Nanobody mutations against a bacterial UBP-type domain-containing protein

The target is a UBP-type domain-containing protein from bacteria.

Target sequence: MLNERCIHIKALATMKHPKRRECEECVQIGAEWVHLRTCQECGGTRCCDSSPRKHASKHARATKHPVIASAGPGERWLYCYPDDAFAEY

Starting nanobody, numbered sequentially rather than by an antibody scheme: EVQLVESGGRLVRTGGSLRLSCAASGRTSSIKVMGWFRQAPGKEREVVAAIFRSKGRTWHADFVKGRFTISRDNAKNTVYLQMNSLKPEDTAVYYCAAKDDFDPLDNYDYWGQGTQVTVSS

A model of the two together, with the target as the first chain:
Amino acid sequence: MLNERCIHIKALATMKHPKRRECEECVQIGAEWVHLRTCQECGGTRCCDSSPRKHASKHARATKHPVIASAGPGERWLYCYPDDAFAEY
Amino acid sequence: EVQLVESGGRLVRTGGSLRLSCAASGRTSSIKVMGWFRQAPGKEREVVAAIFRSKGRTWHADFVKGRFTISRDNAKNTVYLQMNSLKPEDTAVYYCAAKDDFDPLDNYDYWGQGTQVTVSS
């Protein structure tokens, strides 16, 4: 079962979901992605670290927004970059 | 290309302890999560424990919680599974796995060949 949630994950009131199932930065430059993550602070959807451009983690570094959710169908998990914490919901 | 090599599997008695090791080599800088899976005869492979590479936070399946502990040695690029209070139902081939993303529960990209753990009564 899951470990105790970190403070950043505990602070989430509601889940943000993707508006489109695409990486918003990849589409602007014609790049491709593998999986998608939705930032739980701003709601933007960006490509994962398995993707060539790694937009989600770059965005998290630049903005300090701490938590992403998977945007994959049927995937209900969160990851917090500063705390290296994983949680299902 | 990541290569994972498990070691440490052997025959132990019920109540005994065992430590498995998994050495990672090759292009390991992209790995975000490493984990241990097991597969008993006639059963599906199941996740046992996982460790996040960044800060070493861990996750353990409920059926091993309190008995098994995943840990790491970043200098050796190695993860371990300390198994205590072993039961016959822990008998399985144990696999080390790694992935380039943060979901510790499935869809791992790289797999070792496995190491056999047998727990006798």

Every structure and binding outcome here is a prediction from a computed model of the complex, and none is measured.

Trial 1. The modeled complex suggests that P104Y loosens binding relative to the starting design. Pro104, in the binder's CDR3 loop, rests against Phe86 on a strand of the target, whereas the tyrosine variant cannot be placed reliably. Proline both stiffens a loop and offers a compact nonpolar surface to an aromatic ring, so the much larger tyrosine may upset the loop's shape, the local fit or both. The starting design remains the best design so far.

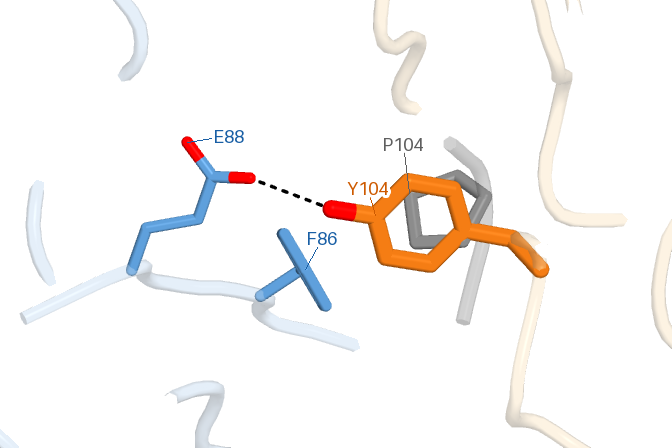
P104Y is shown near target Phe86 and Glu88, with the old side chain in gray, the new one in orange and the target's residues in blue. Each close-up shows one of several predicted models, with close polar atoms joined by dashes; the discussion ignores those that don't recur across predictions.

Trial 2. For D101Q, also in CDR3, the predicted call is worse binding. The binder's Asp101 forms a salt bridge with Arg37 on a target strand. Glutamine can still make hydrogen bonds but has no charge to pair with arginine, which plausibly accounts for the decline, although its own position is uncertain. Asp101 stays.

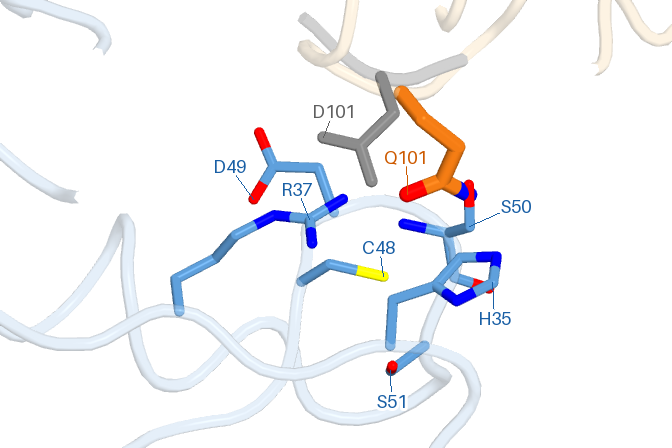
D101Q, laid onto the earlier design's pose, is shown with target residues including His35, Arg37 and Asp49.

Trial 3. If the binder carries F102P, it is expected to bind the target less strongly. Phe102 in CDR3 sits against three aromatic target residues, Trp77, Tyr79 and Tyr81. The model gives no dependable arrangement for the variant, but proline is probably too small to cover that surface, and it may also bend the loop unfavorably. The mutation is dropped.

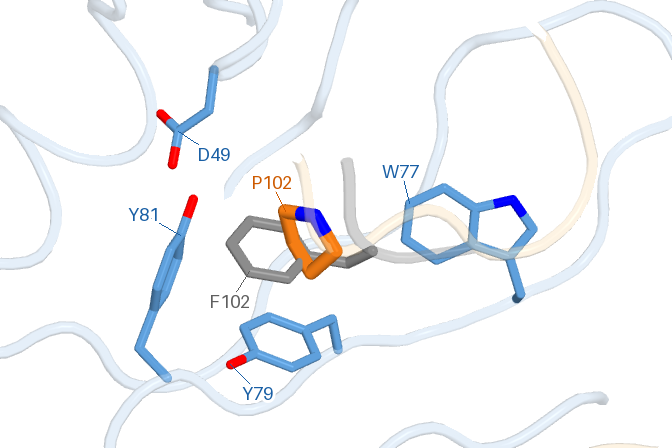
F102P is shown with target Asp49, Trp77, Tyr79 and Tyr81.

Trial 4. For the L105D variant, predicted binding deteriorates. Leu105 in CDR3 lies against the target's Phe86 and Glu88, and where the aspartate would settle is unclear. A reasonable inference is that the mutation costs twice, taking a hydrophobic partner away from Phe86 and bringing a negative charge toward Glu88. The binder keeps its leucine.

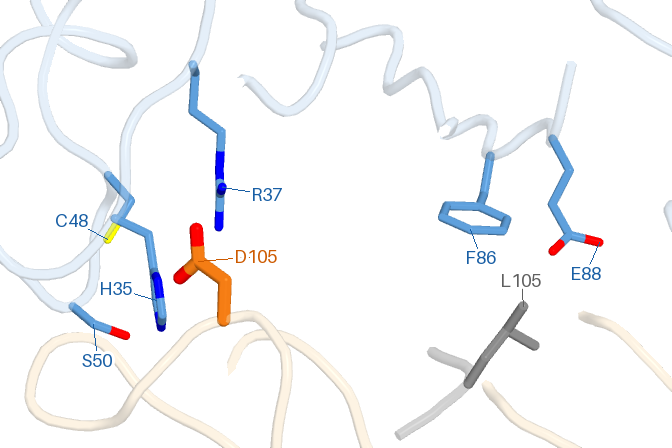
L105D, laid onto the earlier design's pose, is shown with target residues including Arg37, Phe86 and Glu88.

Trial 5. K55Y, in CDR2, seems to hurt binding in the model. The binder's Lys55 hydrogen-bonds to the backbone of target Pro82, lies against target Asp84 and bonds to that aspartate through its own backbone. The tyrosine's contacts cannot be read with confidence. Its bulky, rigid ring may fit this spot less readily than a flexible chain does, and it is not carried forward.

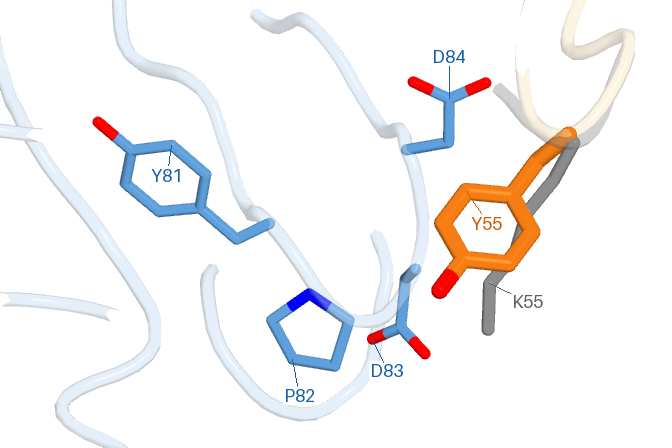
K55Y, laid onto the earlier design's pose, is shown with target Tyr81, Pro82, Asp83 and Asp84.

Trial 6. When you put T58Q into the binder, predicted affinity holds about level. Thr58 in CDR2 only grazes target Asn3, and glutamine likewise just brushes Leu2 and Asn3. Elsewhere, the binder's Phe102 loses its contact with target Trp77 at no evident net cost. Position 58 appears too peripheral for this polar exchange to matter much, and threonine stays.

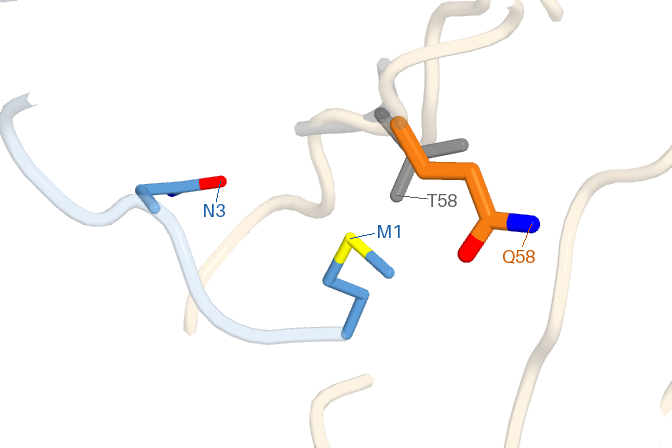
T58Q is shown with target Met1 and Asn3.

Trial 7. The modeled complex suggests that F52S leaves binding about the same as in the best design so far. Phe52 in CDR2 contacts the target's Tyr79, Asp84 and Phe86, while the serine variant has no well-defined placement. Removing so large a ring looks costly, so the contacts do not explain this result. Notice also that an uncertain structure does not always come with a worse outcome. Phe52 is retained.

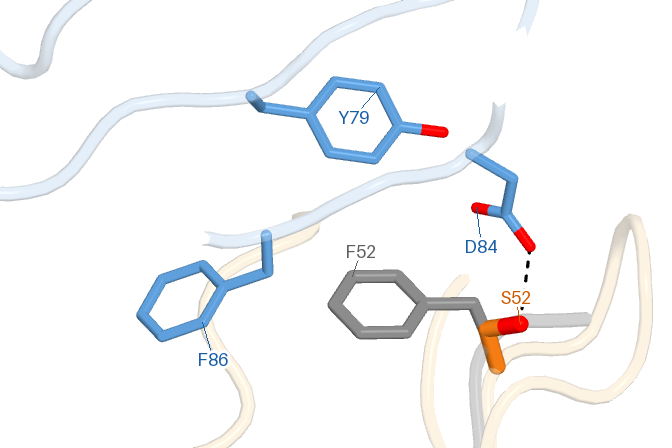
F52S is shown with target Tyr79, Asp84 and Phe86.

Trial 8. For K55L, the predicted call is no real difference. Leucine gives up the lysine's hydrogen bond to target Pro82, but it keeps the backbone bond to Asp84 and lies against both Asp83 and Asp84. A positive charge therefore seems dispensable at binder position 55, which points toward shape as the trouble with tyrosine in trial 5. With nothing gained, Lys55 stays.

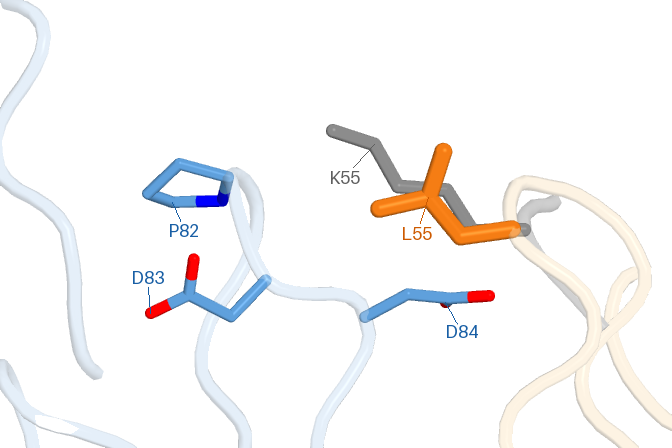
K55L is shown with target Pro82, Asp83 and Asp84.

Trial 9. If the binder is given D101W, it is predicted to bind less strongly. Tryptophan cannot reproduce the aspartate's salt bridge with target Arg37, and the model offers no trustworthy picture of what it does instead. Its large ring system apparently does not make up for the missing charge in these polar surroundings. The mutation is set aside.

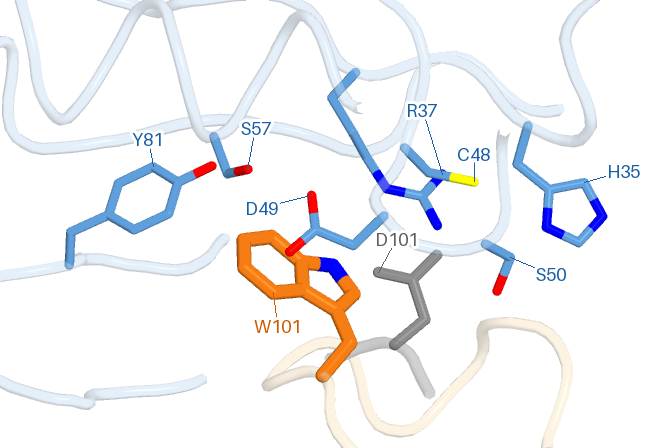
D101W is shown with target residues including His35, Arg37, Asp49 and Tyr81.

Trial 10. For the D101H variant, computed binding declines. Histidine is polar but mostly uncharged at neutral pH, making it a poor substitute as a partner for target Arg37, and its placement is unresolved. Glutamine, tryptophan and histidine differ widely in shape yet all fare worse, so their shared lack of negative charge is the simplest explanation, though all are also larger than aspartate. The starting design is still the best design so far.

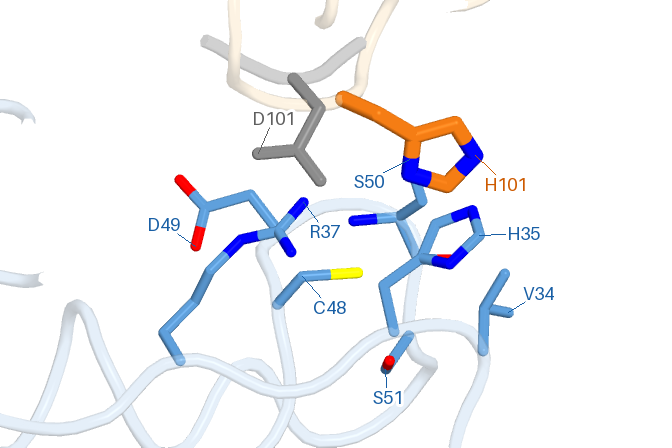
D101H, laid onto the earlier design's pose, is shown with target residues including His35, Arg37, Cys48 and Asp49.

Trial 11. S54R, in CDR2, seems to help modeled binding a great deal. Ser54 makes only glancing contact with target Asp84. Arginine hydrogen-bonds to the backbone of target Tyr81 and Pro82, lies along Asp84 and bonds to it through its own backbone. These target residues lie in and just after a short helical turn, where backbone carbonyls would suit a long, positively charged hydrogen-bond donor. Neighbors may share in the gain: binder Lys55 now touches target Asp83, binder Arg57 bonds to the Asp83 backbone, and binder Trp59 meets target Phe86. In exchange, the binder's Lys32 and Phe102 lose their packing against target Asp49 and Trp77, respectively. The S54R variant becomes the best design so far.

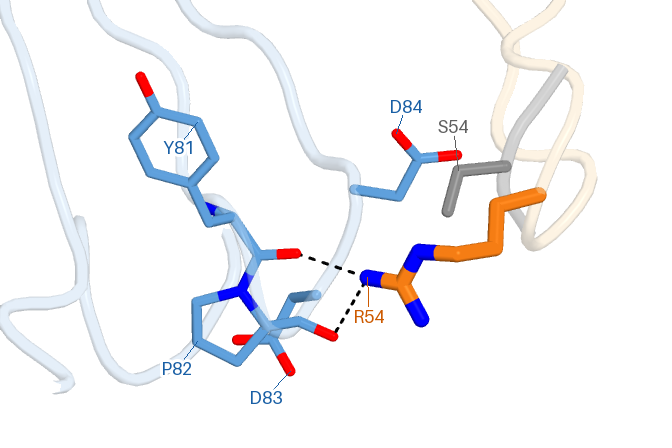
S54R is shown with target Tyr81, Pro82, Asp83 and Asp84.

Trial 12. When you put R54F into this new design, predicted affinity falls sharply. A phenylalanine side chain cannot donate the hydrogen bonds that Arg54 makes to the backbone of target Tyr81 and Pro82, and the variant has no reliable bound arrangement. Bulk alone thus seems insufficient here, and arginine's advantage probably lies in combining reach with polar chemistry. Arg54 is kept.

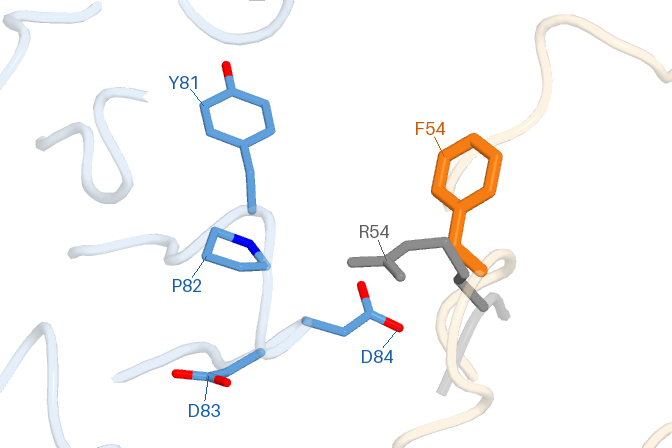
R54F is shown with target Tyr81, Pro82, Asp83 and Asp84.

Trial 13. The modeled complex suggests that K32R, in CDR1, loosens binding. Both lysine and arginine form a salt bridge with target Asp49, so the visible differences lie elsewhere. Binder Phe102 gains contact with Asp49, and binder Asp101 no longer sits close to that like charge. However, binder Trp59 loses its contact with target Phe86, and the backbone of binder His60 loses a hydrogen bond to target Asn3. The broader arginine may nudge the interface out of register, but these mixed changes do not settle the cause. Lys32 stays.

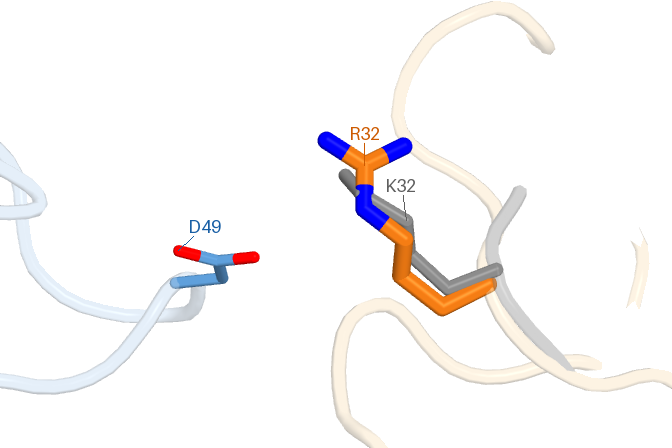
K32R is shown with target Asp49.

Trial 14. For D106R, in CDR3, the predicted call is better binding. Asp106 has no consistent contact with the target, whereas arginine lies against Glu75 in a target loop and forms a salt bridge with it. Reversing the charge probably helps by giving this acidic spot, which also has the binder's Asp103 nearby, a complementary partner. Binder Asp101 additionally gains contact with target Cys48, while the backbone bond from binder His60 to target Asn3 disappears, suggesting that this bond is not essential. D106R joins S54R in the best design so far.

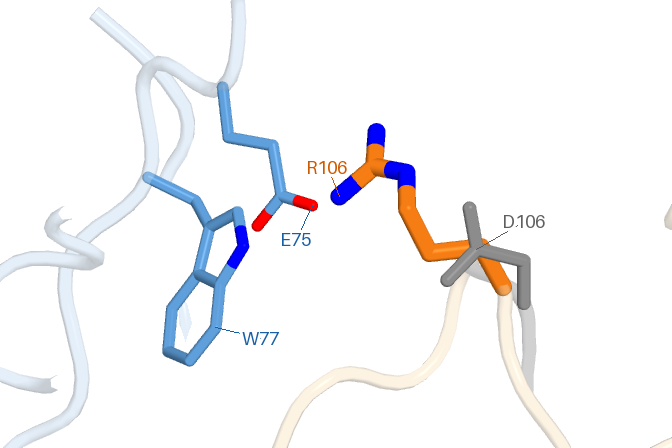
D106R is shown with target Glu75 and Trp77.

Trial 15. If the binder also takes R57N, it is expected to bind more strongly. Arg57 in CDR2 hydrogen-bonds to the backbone of target Asp83 and rests on Ala85. Asparagine gives up the Ala85 contact but bonds to the backbone of both Asp83 and Asp84. Its short amide, able to donate and accept hydrogen bonds, may match this stretch of main chain better and has less flexibility to lose on binding. R57N is carried forward.

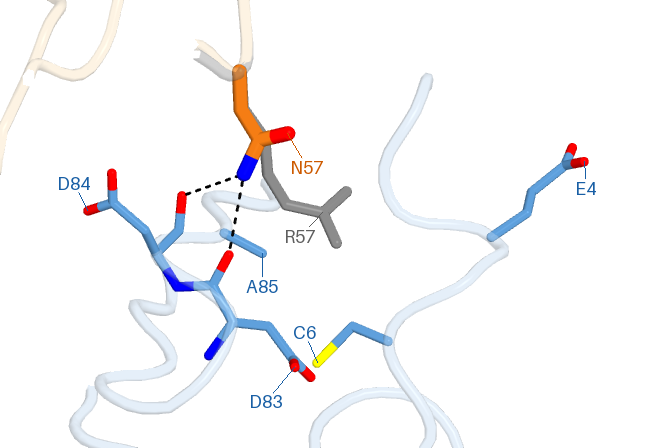
R57N is shown with target residues including Asp83, Asp84 and Ala85.

Trial 16. For the F102D variant, predicted binding deteriorates severely. In the best design so far, the binder's Phe102 nestles against target Asp49, Tyr79 and Tyr81. The aspartate cannot be positioned with confidence, but it presumably sacrifices the aromatic packing and brings a negative charge close to Asp49. Together with F102P, this suggests that the site prefers a large nonpolar ring. Phe102 stays.

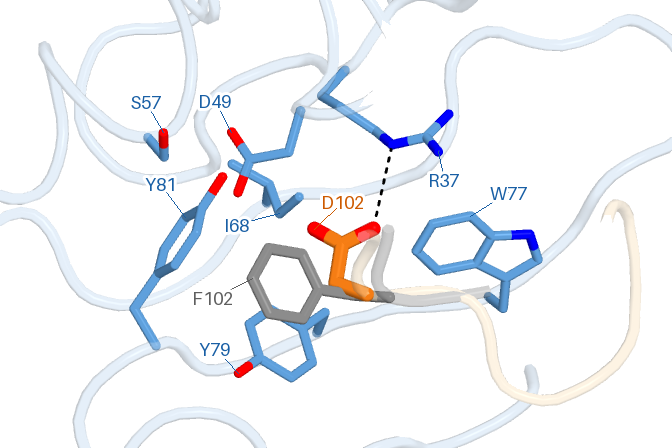
F102D is shown with target residues including Asp49, Trp77, Tyr79 and Tyr81.

The best design overall carries S54R, R57N and D106R. Its interface is modeled with confidence, and it is predicted to bind far better than the starting design.

Final sequence: EVQLVESGGRLVRTGGSLRLSCAASGRTSSIKVMGWFRQAPGKEREVVAAIFRRKGNTWHADFVKGRFTISRDNAKNTVYLQMNSLKPEDTAVYYCAAKDDFDPLRNYDYWGQGTQVTVSS

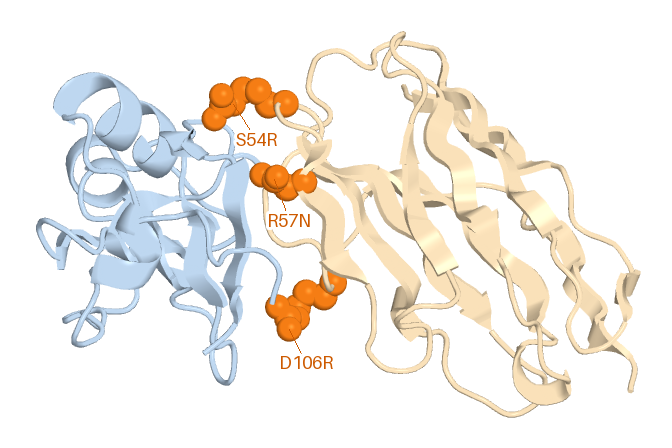
The whole final complex is shown with the target in pale blue, the binder in pale orange and the side chains that differ from the start as orange spheres.

The predictions favor a binder whose CDR2 hydrogen-bonds to the target's backbone from Tyr81 to Asp84. That means a long donor, arginine, at binder position 54 and a short amide, asparagine, at 57. Position 55 accepts lysine or leucine, and there appears to be latitude at 52 and 58, where serine and glutamine, respectively, make little difference.

In CDR3, they favor nonpolar packing flanked by matched charges. The binder's aromatic Phe102 covers target Tyr79 and Tyr81, and its Pro104 and Leu105 meet target Phe86. On either side, binder Asp101 pairs with target Arg37, and binder Arg106 with target Glu75. In CDR1, lysine at 32 is preferred over arginine as the partner for target Asp49.

The binder changes to avoid, on these predictions, are removing the negative charge at 101, introducing one at 102 or 105, and placing proline at 102, phenylalanine at 54 or tyrosine at 55 or 104.